# Side-chain edits at an antibody interface with C.ClaIP

The site on C.ClaIP, a protein from Bacillales, posed a problem of mixed chemistry. Leucines and isoleucines lay among charged residues on one helix, beside a polar loop and a C-terminal tail carrying both acidic and nonpolar groups. An antibody Fv had to cover the nonpolar surfaces without stranding the polar groups around them. None of these binders was made or assayed, and all structures and binding effects were computed.

Target sequence: MIIRSMKNDNDVILTQEIKRIEFQKAFGKNIKRLRQQQELTQDRLGYLAELDRSYIGGIERGERNVCLSNIKRIADALKVSVNDLFNFKEATTYEELCTND

Starting Fv: VH: QVQLQESGPGLVKPSETLSLTCTVSGGSISSSSNSWGWIRQPPGKGLEWIGSIFSSGSTSYNPSLKSRVTISVDTSKNQFSLKMNSMTAADTAVYYCARVIFALRSGRGGTIVATVPYWGQGTLVTVSS VL: QSALTQPPSVSGAPGQRVAISCTGSSASSAMRSSVHWYQQLPRTAPKLLIYGDNKRKSGVPDRFSGSQSGTSASLVITGLQPEDEADYFCQSWDTSLSEAVFGTGTKVTVL

Folding the sequences together gives this model.
């Protein structure tokens, strides 16, 4: 049985933001997996996609909201379909807070 | 490691606006996985949440302060700020900026969890005539 | 006003065990979320000790432990040391208010 909590409007907005962040993390994790399977460095993937290495790094860490055109560039650079970039399960798990740098 | 430093005036006259800035170093404020917050502590008293902002610009404010508070981000300076209008003596406190991490506790629709792993040193703001 | 109540103070001799409670009111939704604990040494900022009810942040000695049961959370310090003398705050998220809420604070005194 699924019971919806009685949240105010601010909690709904925050929940949506958190879900967006978790989706970006899952997407970035899958990009990293696909890149590593092809033995590409972040620098090499960036070159192929015409994106900076730092931008690729940010995507893989879930720190960037990637626009559709850049998603397509990454798929083409990896020689996979856009669908393959989204072949992951969304995470709703709490992330560990106390890892060292 | 992320480091946070508050700056702004230590003295504010009653009815005027407090303006504080937090400078973030050792990490990017633009990261979509982070939220940035303000918390205050009146002398000898407990901690009070003021609010937070995501890099997207989305904010969450303490309902009792919401009408007087604005939090904003300047990504070009790697800073976020607090403005609080209509200051009174009751607003005298140490003001902390902080990194806030939001997550959902397990299950669909999950419960919001907010954790504050990194705090600035704090700056005392006194409201006095 | 705080939705999370803590005893104002607790004390113990070095080597002893102290426990700090953090209790939500029956009307509060703060205990539906995870509880975190912060240590505040004199004239310093709070420092995260325990997050997610029972997980220690890196560098925190294992004599600190946390737990949560429905309506209440607890921080336990075993083998009390003089440097543990500080203020301790619990913190959670209140779903109905949509804000982080901090406990009233507990001063730990080492005798």
């Amino acid at each position: 049985m699924i019971i919806r909590s009685m949240k105010n409007d601010n909690d709904v907005i925050l929940t949506q933001e958190i879900k967006r962040i978790e989706f970006q993390k899952a997407f970035g994790k899958n990009i990293k997996r696909l890149r590593q399977q092809q033995e590409l460095t972040q620098d090499r993937l960036g070159y192929l996609a015409e994106l900076d290495r730092s931008y690729i790094g940010g995507i893989e860490r879930g720190e960037r909201n990637v626009c559709l055109s850049n998603i397509k560039r990454i798929a083409d650079a990896l020689k996979v379909s856009v669908n393959d970039l989204f072949n992951f399960k969304e995470a709703t798990t709490y992330e560990e807070l106390c890892t060292n740098d | 490691q992320v480091q946070l430093q508050e700056s702004g005036p230590g003295l504010v006259k009653p009815s005027e606006t407090l303006s504080l800035t937090c400078t973030v170093s050792g990490g990017s404020i633009s990261s979509s996985s982070n939220s940035w917050g303000w918390i205050r502590q009146p002398p000898g008293k407990g901690l009070e949440w003021i609010g937070s902002i995501f890099s997207s610009g989305s904010t969450s404010y303490n309902p009792s302060l919401k009408s007087r508070v604005t939090i904003s981000v300047d990504t070009s300076k790697n800073q976020f700020s607090l403005k609080m209008n209509s200051m009174t003596a009751a607003d005298t406190a140490v003001y902390y900026c902080a990194r806030v991490i939001f997550a959902l506790r397990s299950g669909r629709g999950g419960t919001i969890v907010a954790t504050v792993p990194y705090w600035g040193q704090g700056t005392l703001v006194t409201v006095s005539s | 006003q705080s939705a999370l109540t803590q005893p104002p103070s607790v004390s113990g001799a070095p080597g002893q065990r102290v426990a700090i409670s953090c209790t939500g009111s029956s009307a509060s939704s703060a205990m539906r979320s995870s509880v975190h604990w912060y240590q505040q040494l004199p004239r310093t900022a709070p420092k995260l000790l325990i997050y997610g009810d029972n997980k220690r942040k890196s560098g925190v000695p294992d004599r600190f432990s946390g737990s949560q049961s429905g309506t209440s959370a607890s921080l336990v310090i075993t083998g009390l040391q003089p440097e543990d003398e500080a203020d301790y705050f619990c913190q959670s998220w209140d779903t109905s208010l949509s804000e982080a809420v901090f406990g009233t604070g507990t001063k730990v005194t080492v005798l």

Numbering is sequential along each chain and follows no antibody scheme. Binder residues are marked heavy or light, and unmarked residues belong to the target. Each design was built on, and compared with, the best one so far, called the current lead.

## The heavy-chain loops and the N-terminal helix

Design 1 combined heavy p.Ser31Arg in CDR-H1 with heavy p.Phe102Thr and p.Leu104Ile in CDR-H3. The serine had rested against Glu63, the phenylalanine against Leu14 and Ile18, and the leucine against Thr15, Ile18 and Lys19. Introduced into the starting Fv, the edits produced a large predicted loss in binding and were discarded. The complex could not be placed reliably, so the new contacts were unknown. Less nonpolar cover over Ile18 was a plausible cause, but no edit was isolated.

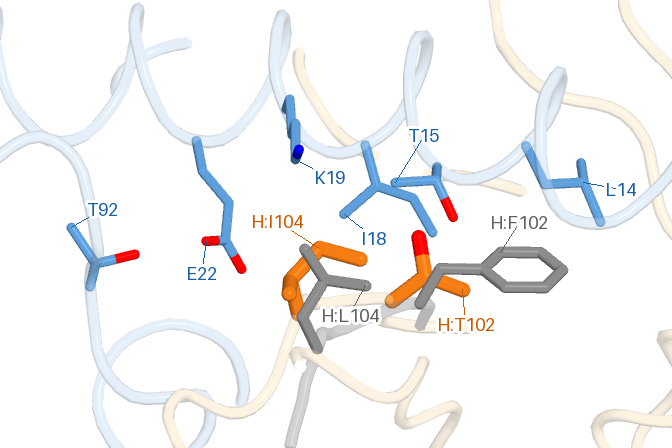
Heavy p.Leu104Ile and p.Phe102Thr near target Leu14, Thr15, Ile18 and Lys19, with old side chains in gray, new ones in orange and target residues in blue. Only one of the repeated predictions is pictured each time, with dashes for its possible hydrogen bonds; the description keeps to bonds found in a majority of the models.

Design 2 carried heavy p.Ser60Thr in CDR-H2, where the serine had touched Leu14. With this edit, the complex was predicted to form more readily, and the design became the current lead. The threonine reached Asn10 and Ile13 as well as Leu14, and the backbones of heavy Tyr61 and light Ser98 gained hydrogen bonds to Asn10. The added methyl group probably filled space against the helix, outweighing losses that included the bond from light Trp93 to Asp11.

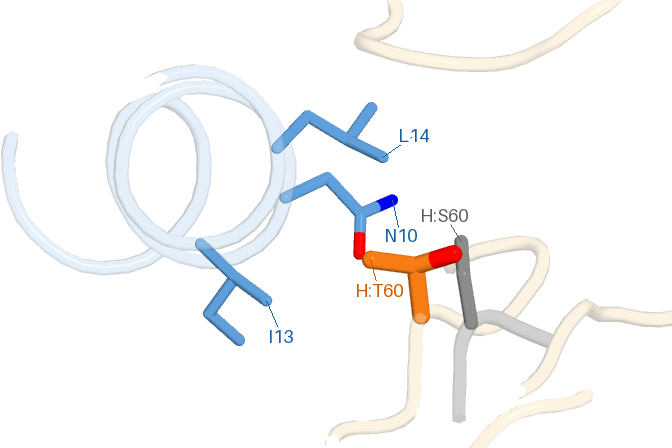
Heavy p.Ser60Thr with target Asn10, Ile13 and Leu14.

Design 3 carried heavy p.Asn34Arg, at a CDR-H1 position with no stable target contact. In the model, the edit appeared to be neutral, and it was not retained. The arginine only grazed Glu63 and Asp101, suggesting that nearness to acidic groups was worth little without a settled pairing.

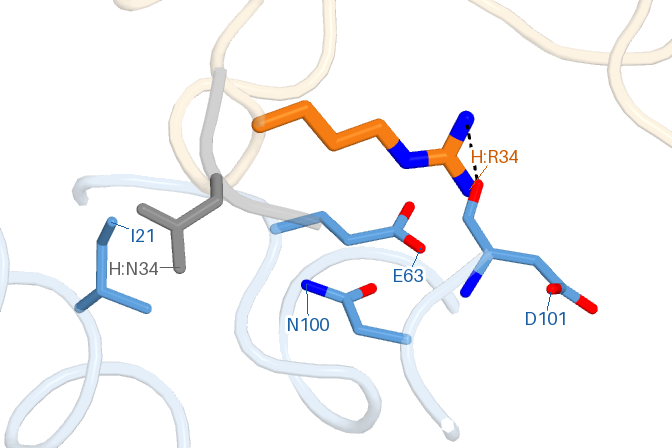
Heavy p.Asn34Arg with target Ile21, Glu63, Asn100 and Asp101.

Design 4 paired heavy p.Tyr61Ile in CDR-H2 with heavy p.Ser106His in CDR-H3. The tyrosine had bonded to Asn10 through its backbone, while the serine had no persistent partner. The pair was predicted to be detrimental and was dropped. Heavy Ile61 kept only marginal contact with Asn10, heavy Thr60 lost Ile13, and the histidine found no steady partner. The isoleucine may have shifted the local backbone, although the histidine could not be excluded as a cause.

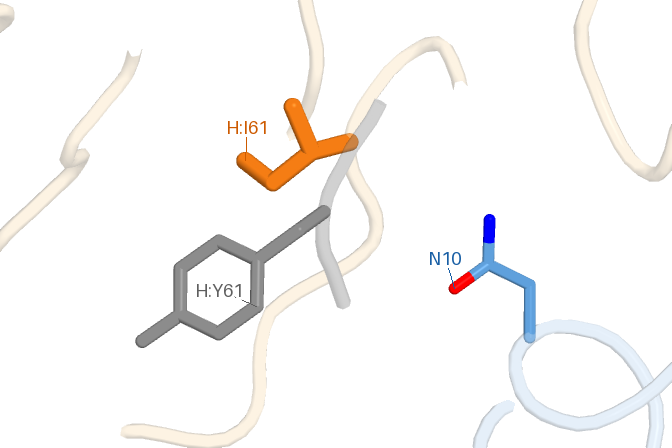
Heavy p.Tyr61Ile with target Asn10.

## The Asn10 and Tyr94 flanks

Design 5 combined heavy p.Ser31Asn, heavy p.Thr60Val and light p.Ser34Arg in CDR-L1. The old residues had, respectively, brushed Glu63, packed against Asn10, Ile13 and Leu14, and hydrogen-bonded to Tyr94. The variant was predicted to be affinity-enhancing and became the current lead. Heavy Asn31 bonded to and lay against Glu63, heavy Val60 kept the threonine's contacts, and light Arg34 added packing to the Tyr94 bond. Valine matches threonine in shape but lacks its hydroxyl, which may have suited the largely nonpolar patch. Any of the edits could have supplied the gain.

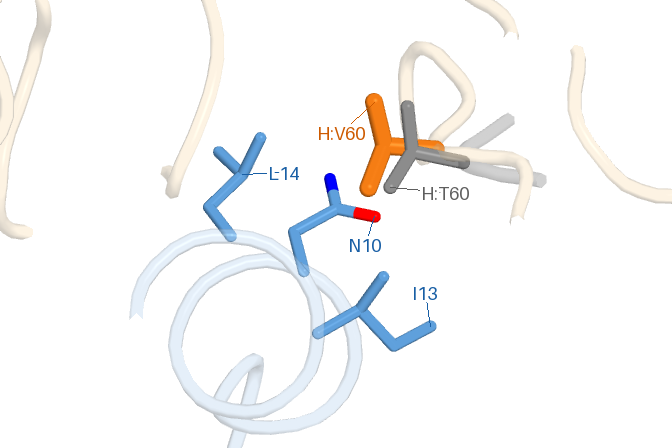
Heavy p.Thr60Val with target Asn10, Ile13 and Leu14.

Design 6 combined heavy p.Val60Trp, heavy p.Ala103Pro in CDR-H3 and light p.Tyr51Val in the framework. The valine had covered Asn10, Ile13 and Leu14, the alanine Tyr94, and the tyrosine Cys98. Introduced into the current lead, the edits produced a large predicted loss in binding and were discarded. The binder shifted on the target. The tryptophan missed Ile13, the proline made no stable contact, light Val51 met Leu97 instead of Cys98, and heavy Ile112 left Asp11 and Leu14. Either the bulky indole or a stiffened CDR-H3 could have forced the shift.

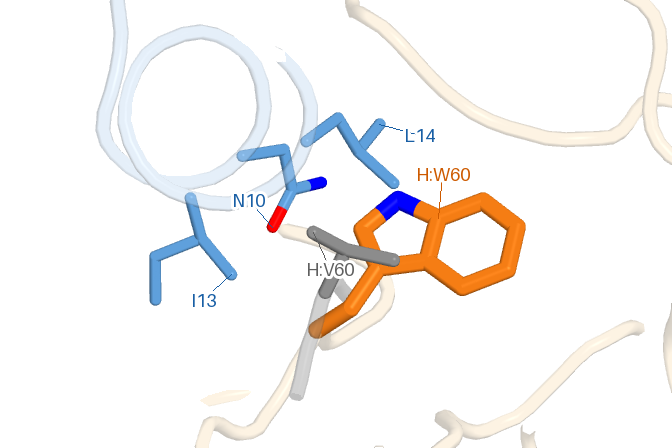
Heavy p.Val60Trp with target Asn10, Ile13 and Leu14.

Design 7 carried light p.Ser98Gly in CDR-L3. The serine had hydrogen-bonded to Asp11 and the Lys7 backbone, and through its own backbone to Asn10. The complex was expected to form about as readily as before, and the current lead stood. Glycine kept the Asn10 bond, while light Trp93 bonded to Asp11 and the light Thr95 backbone to Asn8. These neighbours apparently compensated for the missing hydroxyl.

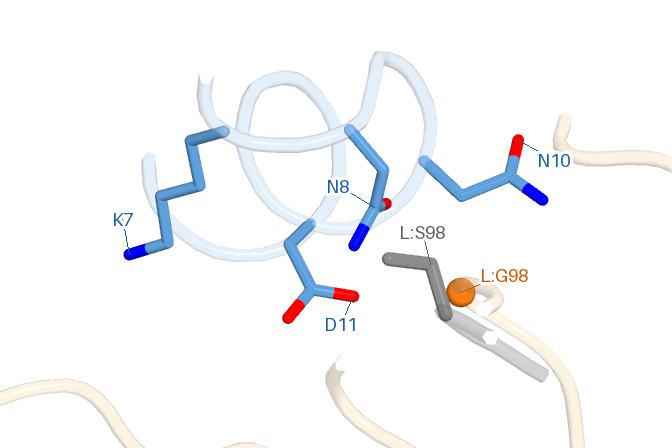
Light p.Ser98Gly with target Lys7, Asn8, Asn10 and Asp11.

Design 8 paired heavy p.Val60Leu with the reversion light p.Arg34Ser. The valine had sat against Asn10, Ile13 and Leu14, and the arginine had both bonded to and packed against Tyr94. In the model, the pair appeared to compromise binding severely, and it was dropped. Leucine touched the same residues as valine, but the serine scarcely reached Tyr94, and heavy Ser32 lost its bonds to Arg20, Gln24 and Glu63. The longer leucine may have displaced the Fv, or the weaker hold on Tyr94 may have loosened it.

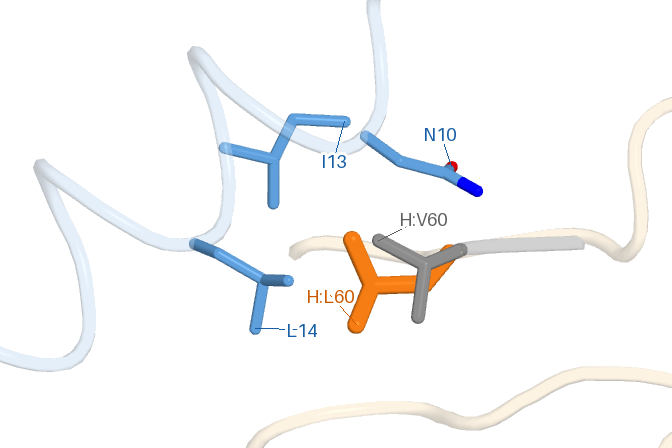
Heavy p.Val60Leu with target Asn10, Ile13 and Leu14.

## CDR-H1 and the Glu63 loop

Design 9 carried heavy p.Ser33Arg, replacing a serine that had only skimmed Ile21, Lys25, Gly62 and Glu63. The edit was predicted to be inconsequential and was not retained. The arginine packed against those same residues, bonded to the Arg61 backbone and formed a salt bridge with Glu96. These gains may have been cancelled by repulsion from nearby Lys25 and by the loss of Tyr94 packing from heavy Ala103, heavy Val113 and light Arg34.

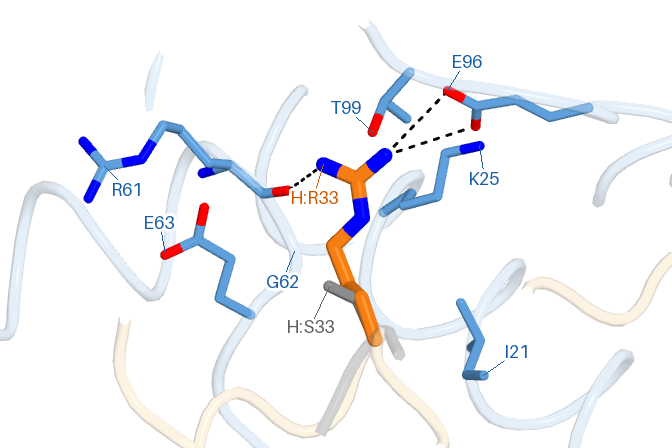
Heavy p.Ser33Arg with target Ile21, Lys25, Arg61, Gly62, Glu63 and Glu96.

Design 10 joined heavy p.Ser32Met to heavy p.Ser33Arg. Heavy Ser32 had bonded to Gln24 and the Glu63 backbone, with further bonds from its own backbone to Arg20 and Glu63, while heavy Ser33 had made the glancing contacts just described. The variant was predicted to be affinity-enhancing and became the current lead. Methionine gave up the hydroxyl's bonds, kept those of the backbone and packed against Glu63. The arginine behaved as in design 9. Because it had been neutral alone, the gain pointed to methionine packing, possibly in cooperation with the arginine.

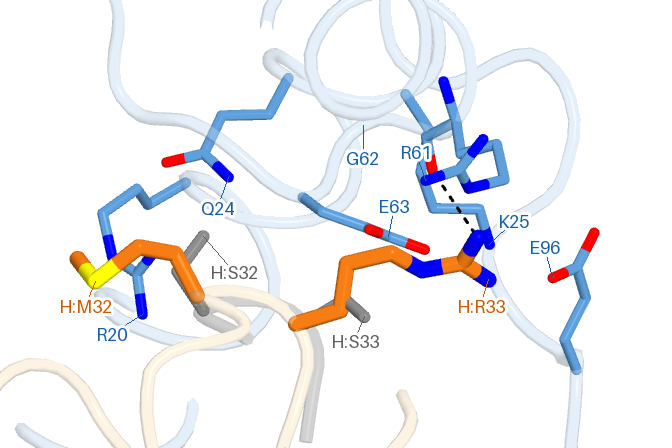
Heavy p.Ser32Met and p.Ser33Arg with target Arg20, Gln24, Lys25, Glu63 and Glu96.

## The C-terminal tail and the wider interface

Design 11 paired heavy p.Asn34Arg with heavy p.Ile101Ser in CDR-H3. The asparagine had no steady partner, whereas the isoleucine had lain against Leu97, Cys98 and Thr99. Introduced into the current lead, the edits produced no net change in predicted binding and were set aside. The arginine formed a salt bridge with Asp101, the serine bonded to the Leu97 backbone, and heavy Arg99 bonded to Thr99. The new polar contacts seemed only to balance the lost packing and the lost bonds from heavy Asn31 and heavy Thr115.

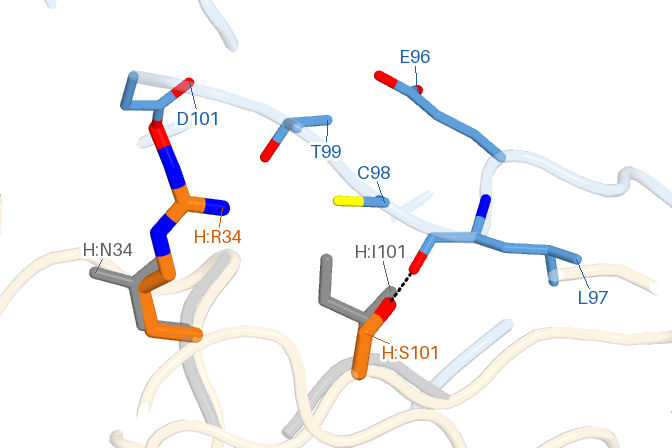
Heavy p.Ile101Ser and p.Asn34Arg with target Glu96, Leu97, Cys98, Thr99 and Asp101.

Design 12 combined heavy p.Met32Ser, p.Arg33Asp and p.Val60Leu. The methionine had engaged Arg20 and Glu63, the arginine had spanned Ile21, Lys25, the Glu63 loop and Glu96, and the valine had covered Asn10, Ile13 and Leu14. The complex was predicted to form far less readily, and the edits were discarded. Aspartate touched Ile21 and paired with Lys25 but lost the loop and Glu96. The serine retained only a faint contact with Glu63, and leucine kept valine's partners. Matching the charge of Lys25 apparently could not offset the weakened CDR-H1 contacts, though the leucine may also have contributed.

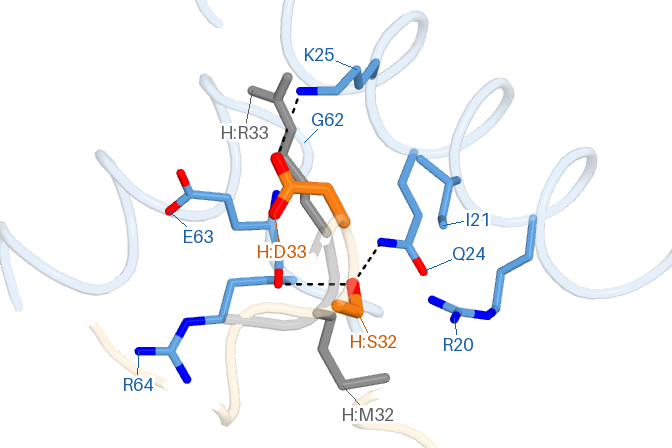
Heavy p.Arg33Asp and p.Met32Ser with target Arg20, Ile21, Lys25, Gly62 and Glu63.

Design 13 paired heavy p.Ile101Pro with heavy p.Phe102Leu. The isoleucine had touched Leu97, Cys98 and Thr99, and the phenylalanine had bridged Leu14 and Ile18. In the model, the pair appeared to compromise binding severely, and it was dropped. Proline kept only Cys98 and leucine only Ile18, while heavy Asn31 lost Glu63 and heavy Met32 lost its Arg20 bond. As in design 1, the aromatic ring may have been missed, but proline could also have distorted the loop.

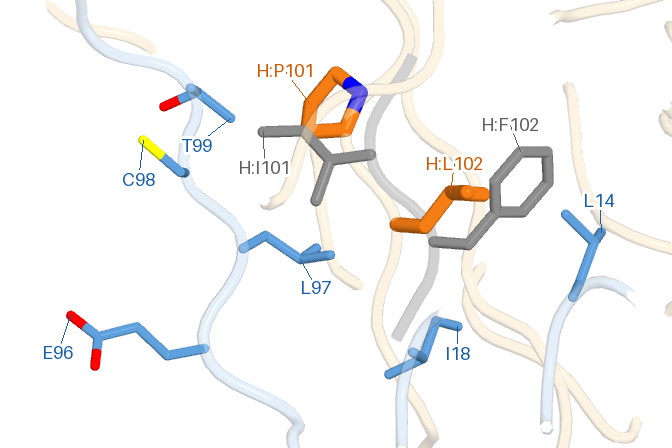
Heavy p.Ile101Pro and p.Phe102Leu with target Leu14, Ile18, Leu97, Cys98 and Thr99.

Design 14 combined heavy p.Asn34Arg, p.Ile101Ser and p.Tyr118Ile with light p.Ser98Gly. The asparagine had lacked a stable contact, and the isoleucine had covered Leu97 to Thr99. The tyrosine, in CDR-H3, had packed against Asp101 and bonded to its backbone, and the light-chain serine had bonded to Asn10 and Asp11. The combination was predicted to be beneficial and became the current lead.

Heavy Arg34 now formed salt bridges with Glu96 and Asp101, and heavy Ser101 bonded to the Glu96 backbone while touching Leu97. Heavy Ile118 met Asn100, heavy Val2 and heavy Arg99 gained bonds to the tail's backbone, and light Gly98 kept Asn10. The other edits had been neutral in designs 7 and 11, so replacing the tyrosine may have let the tail settle against the arginines. That edit was never examined alone, however.

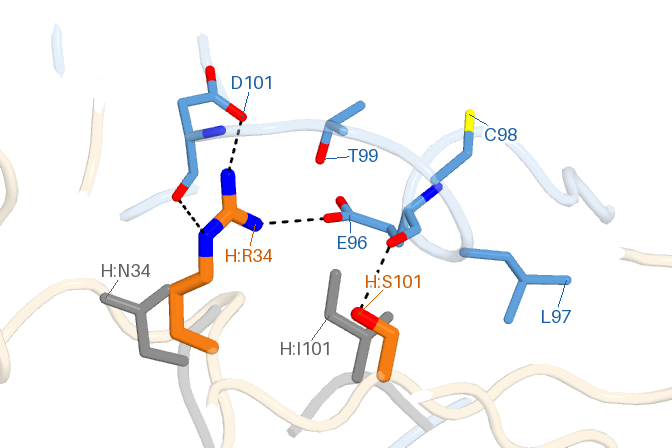
Heavy p.Ile101Ser and p.Asn34Arg with target Glu96, Leu97, Thr99 and Asp101.

Design 15 combined heavy p.Ser58Leu in CDR-H2, heavy p.Pro117Asn in CDR-H3 and light p.Tyr51Ile. The serine had hydrogen-bonded to and touched Glu17, and both the proline and the tyrosine had rested on Leu97 and Cys98. The variant was predicted to be affinity-reducing and was not retained. Leucine packed against Ile13 and Glu17 but offered no hydrogen bond. The isoleucine kept only Cys98, which the asparagine merely brushed. Removing a polar partner from Glu17 and uncovering Leu97 were both plausible costs.

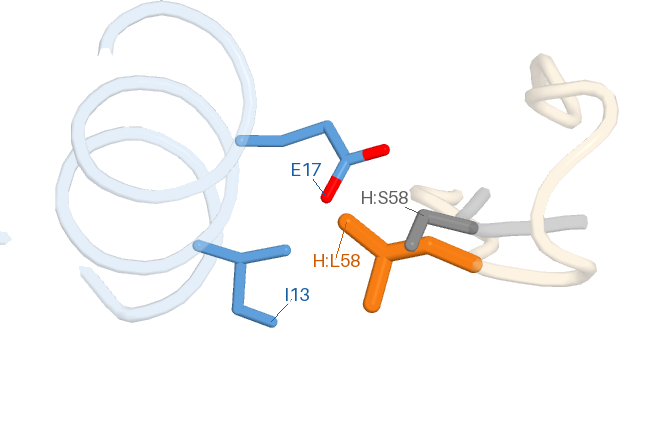
Heavy p.Ser58Leu with target Ile13 and Glu17.

Design 16 combined heavy p.Met32Gly, p.Arg34Ser and p.Val60Ser with light p.Gly98Ser. The methionine had engaged Arg20 and Glu63, the arginine Glu96 and Asp101, the valine Asn10, Ile13 and Leu14, and the glycine Asn10. Introduced into the current lead, the edits produced a large predicted loss in binding and were discarded. Light Ser98 regained bonds to Asp11, but heavy Gly32 and heavy Ser60 made only glancing contacts, and heavy Ser34 made no steady ones. Trimming side chains at several separate anchors probably explained the loss.

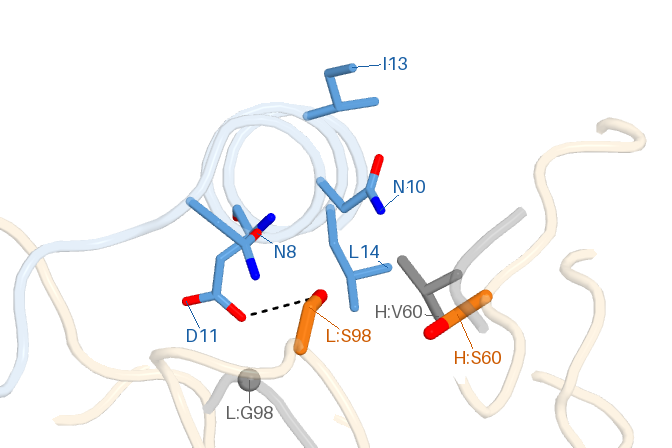
Light p.Gly98Ser and heavy p.Val60Ser with target Asn10, Asp11, Ile13 and Leu14.

Design 17 carried light p.Tyr51Phe, where the tyrosine had packed against Leu97 and Cys98. The complex was expected to form about as readily as before, and the tyrosine was kept. Phenylalanine preserved both contacts, suggesting that the ring did the packing and the hydroxyl added little.

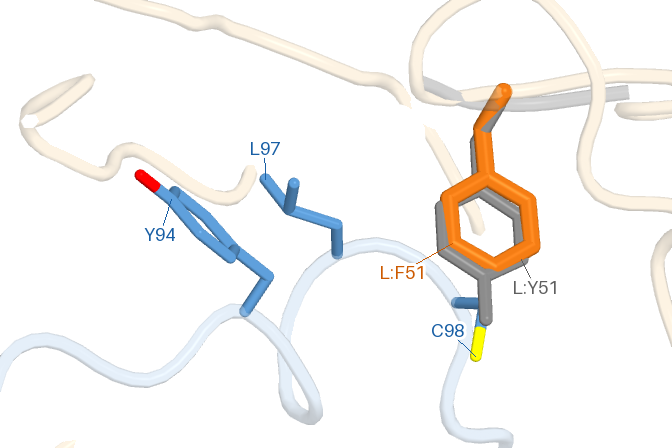
Light p.Tyr51Phe with target Tyr94, Leu97 and Cys98.

## The assembled interface

Design 14 was the best overall, with a confidently modelled interface and far better predicted binding than the starting Fv. It carried heavy p.Ser31Asn, p.Ser32Met, p.Ser33Arg, p.Asn34Arg, p.Ser60Val, p.Ile101Ser and p.Tyr118Ile, together with light p.Ser34Arg and p.Ser98Gly.

Sequence of design 14: VH: QVQLQESGPGLVKPSETLSLTCTVSGGSISNMRRSWGWIRQPPGKGLEWIGSIFSSGSTVYNPSLKSRVTISVDTSKNQFSLKMNSMTAADTAVYYCARVSFALRSGRGGTIVATVPIWGQGTLVTVSS VL: QSALTQPPSVSGAPGQRVAISCTGSSASSAMRSRVHWYQQLPRTAPKLLIYGDNKRKSGVPDRFSGSQSGTSASLVITGLQPEDEADYFCQSWDTSLGEAVFGTGTKVTVL

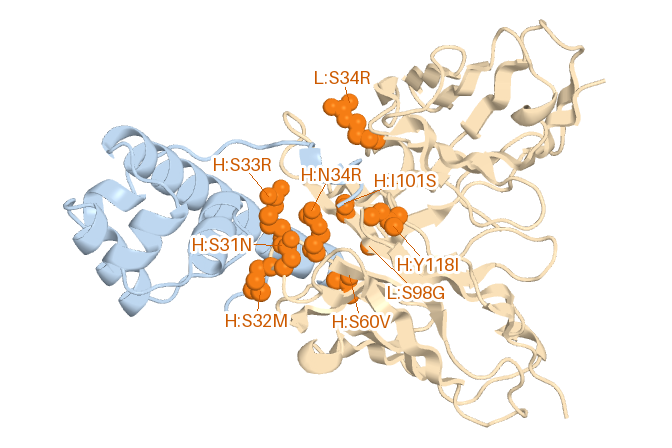
The final complex, with the target in pale blue, the binder in pale orange and side chains that differ from the start as orange spheres.

## What the target asked of a binder

Along the N-terminal helix, the predictions favored close nonpolar cover. A small, beta-branched threonine or valine at heavy position 60 suited Asn10, Ile13 and Leu14. Heavy Phe54, Phe102 and Leu104 covered the stretch from Leu14 to Ile21, while heavy Ser56 and Ser58 gave Glu17 polar partners. At the Glu63 loop, the predictions favored heavy Met32, with its backbone bonds intact, beside heavy Arg33.

At the tail, they favored arginines at heavy positions 33 and 34 facing Glu95, Glu96 and Asp101, though neither helped alone. Heavy Ser101 and Ile118 accompanied that arrangement, with heavy Pro117 and an aromatic ring at light position 51 over Leu97 and Cys98. Light position 98 tolerated either serine or glycine.

The predictions disfavored designs with leucine, tryptophan or a return to serine at heavy position 60. The same held for designs that shrank heavy Met32 or Phe102, put aspartate at heavy position 33 or proline at heavy 101 or 103, or replaced heavy Ser58, heavy Tyr61 or light Tyr51 with an aliphatic residue. These edits all came in combinations, so the individual cost of each remained an inference.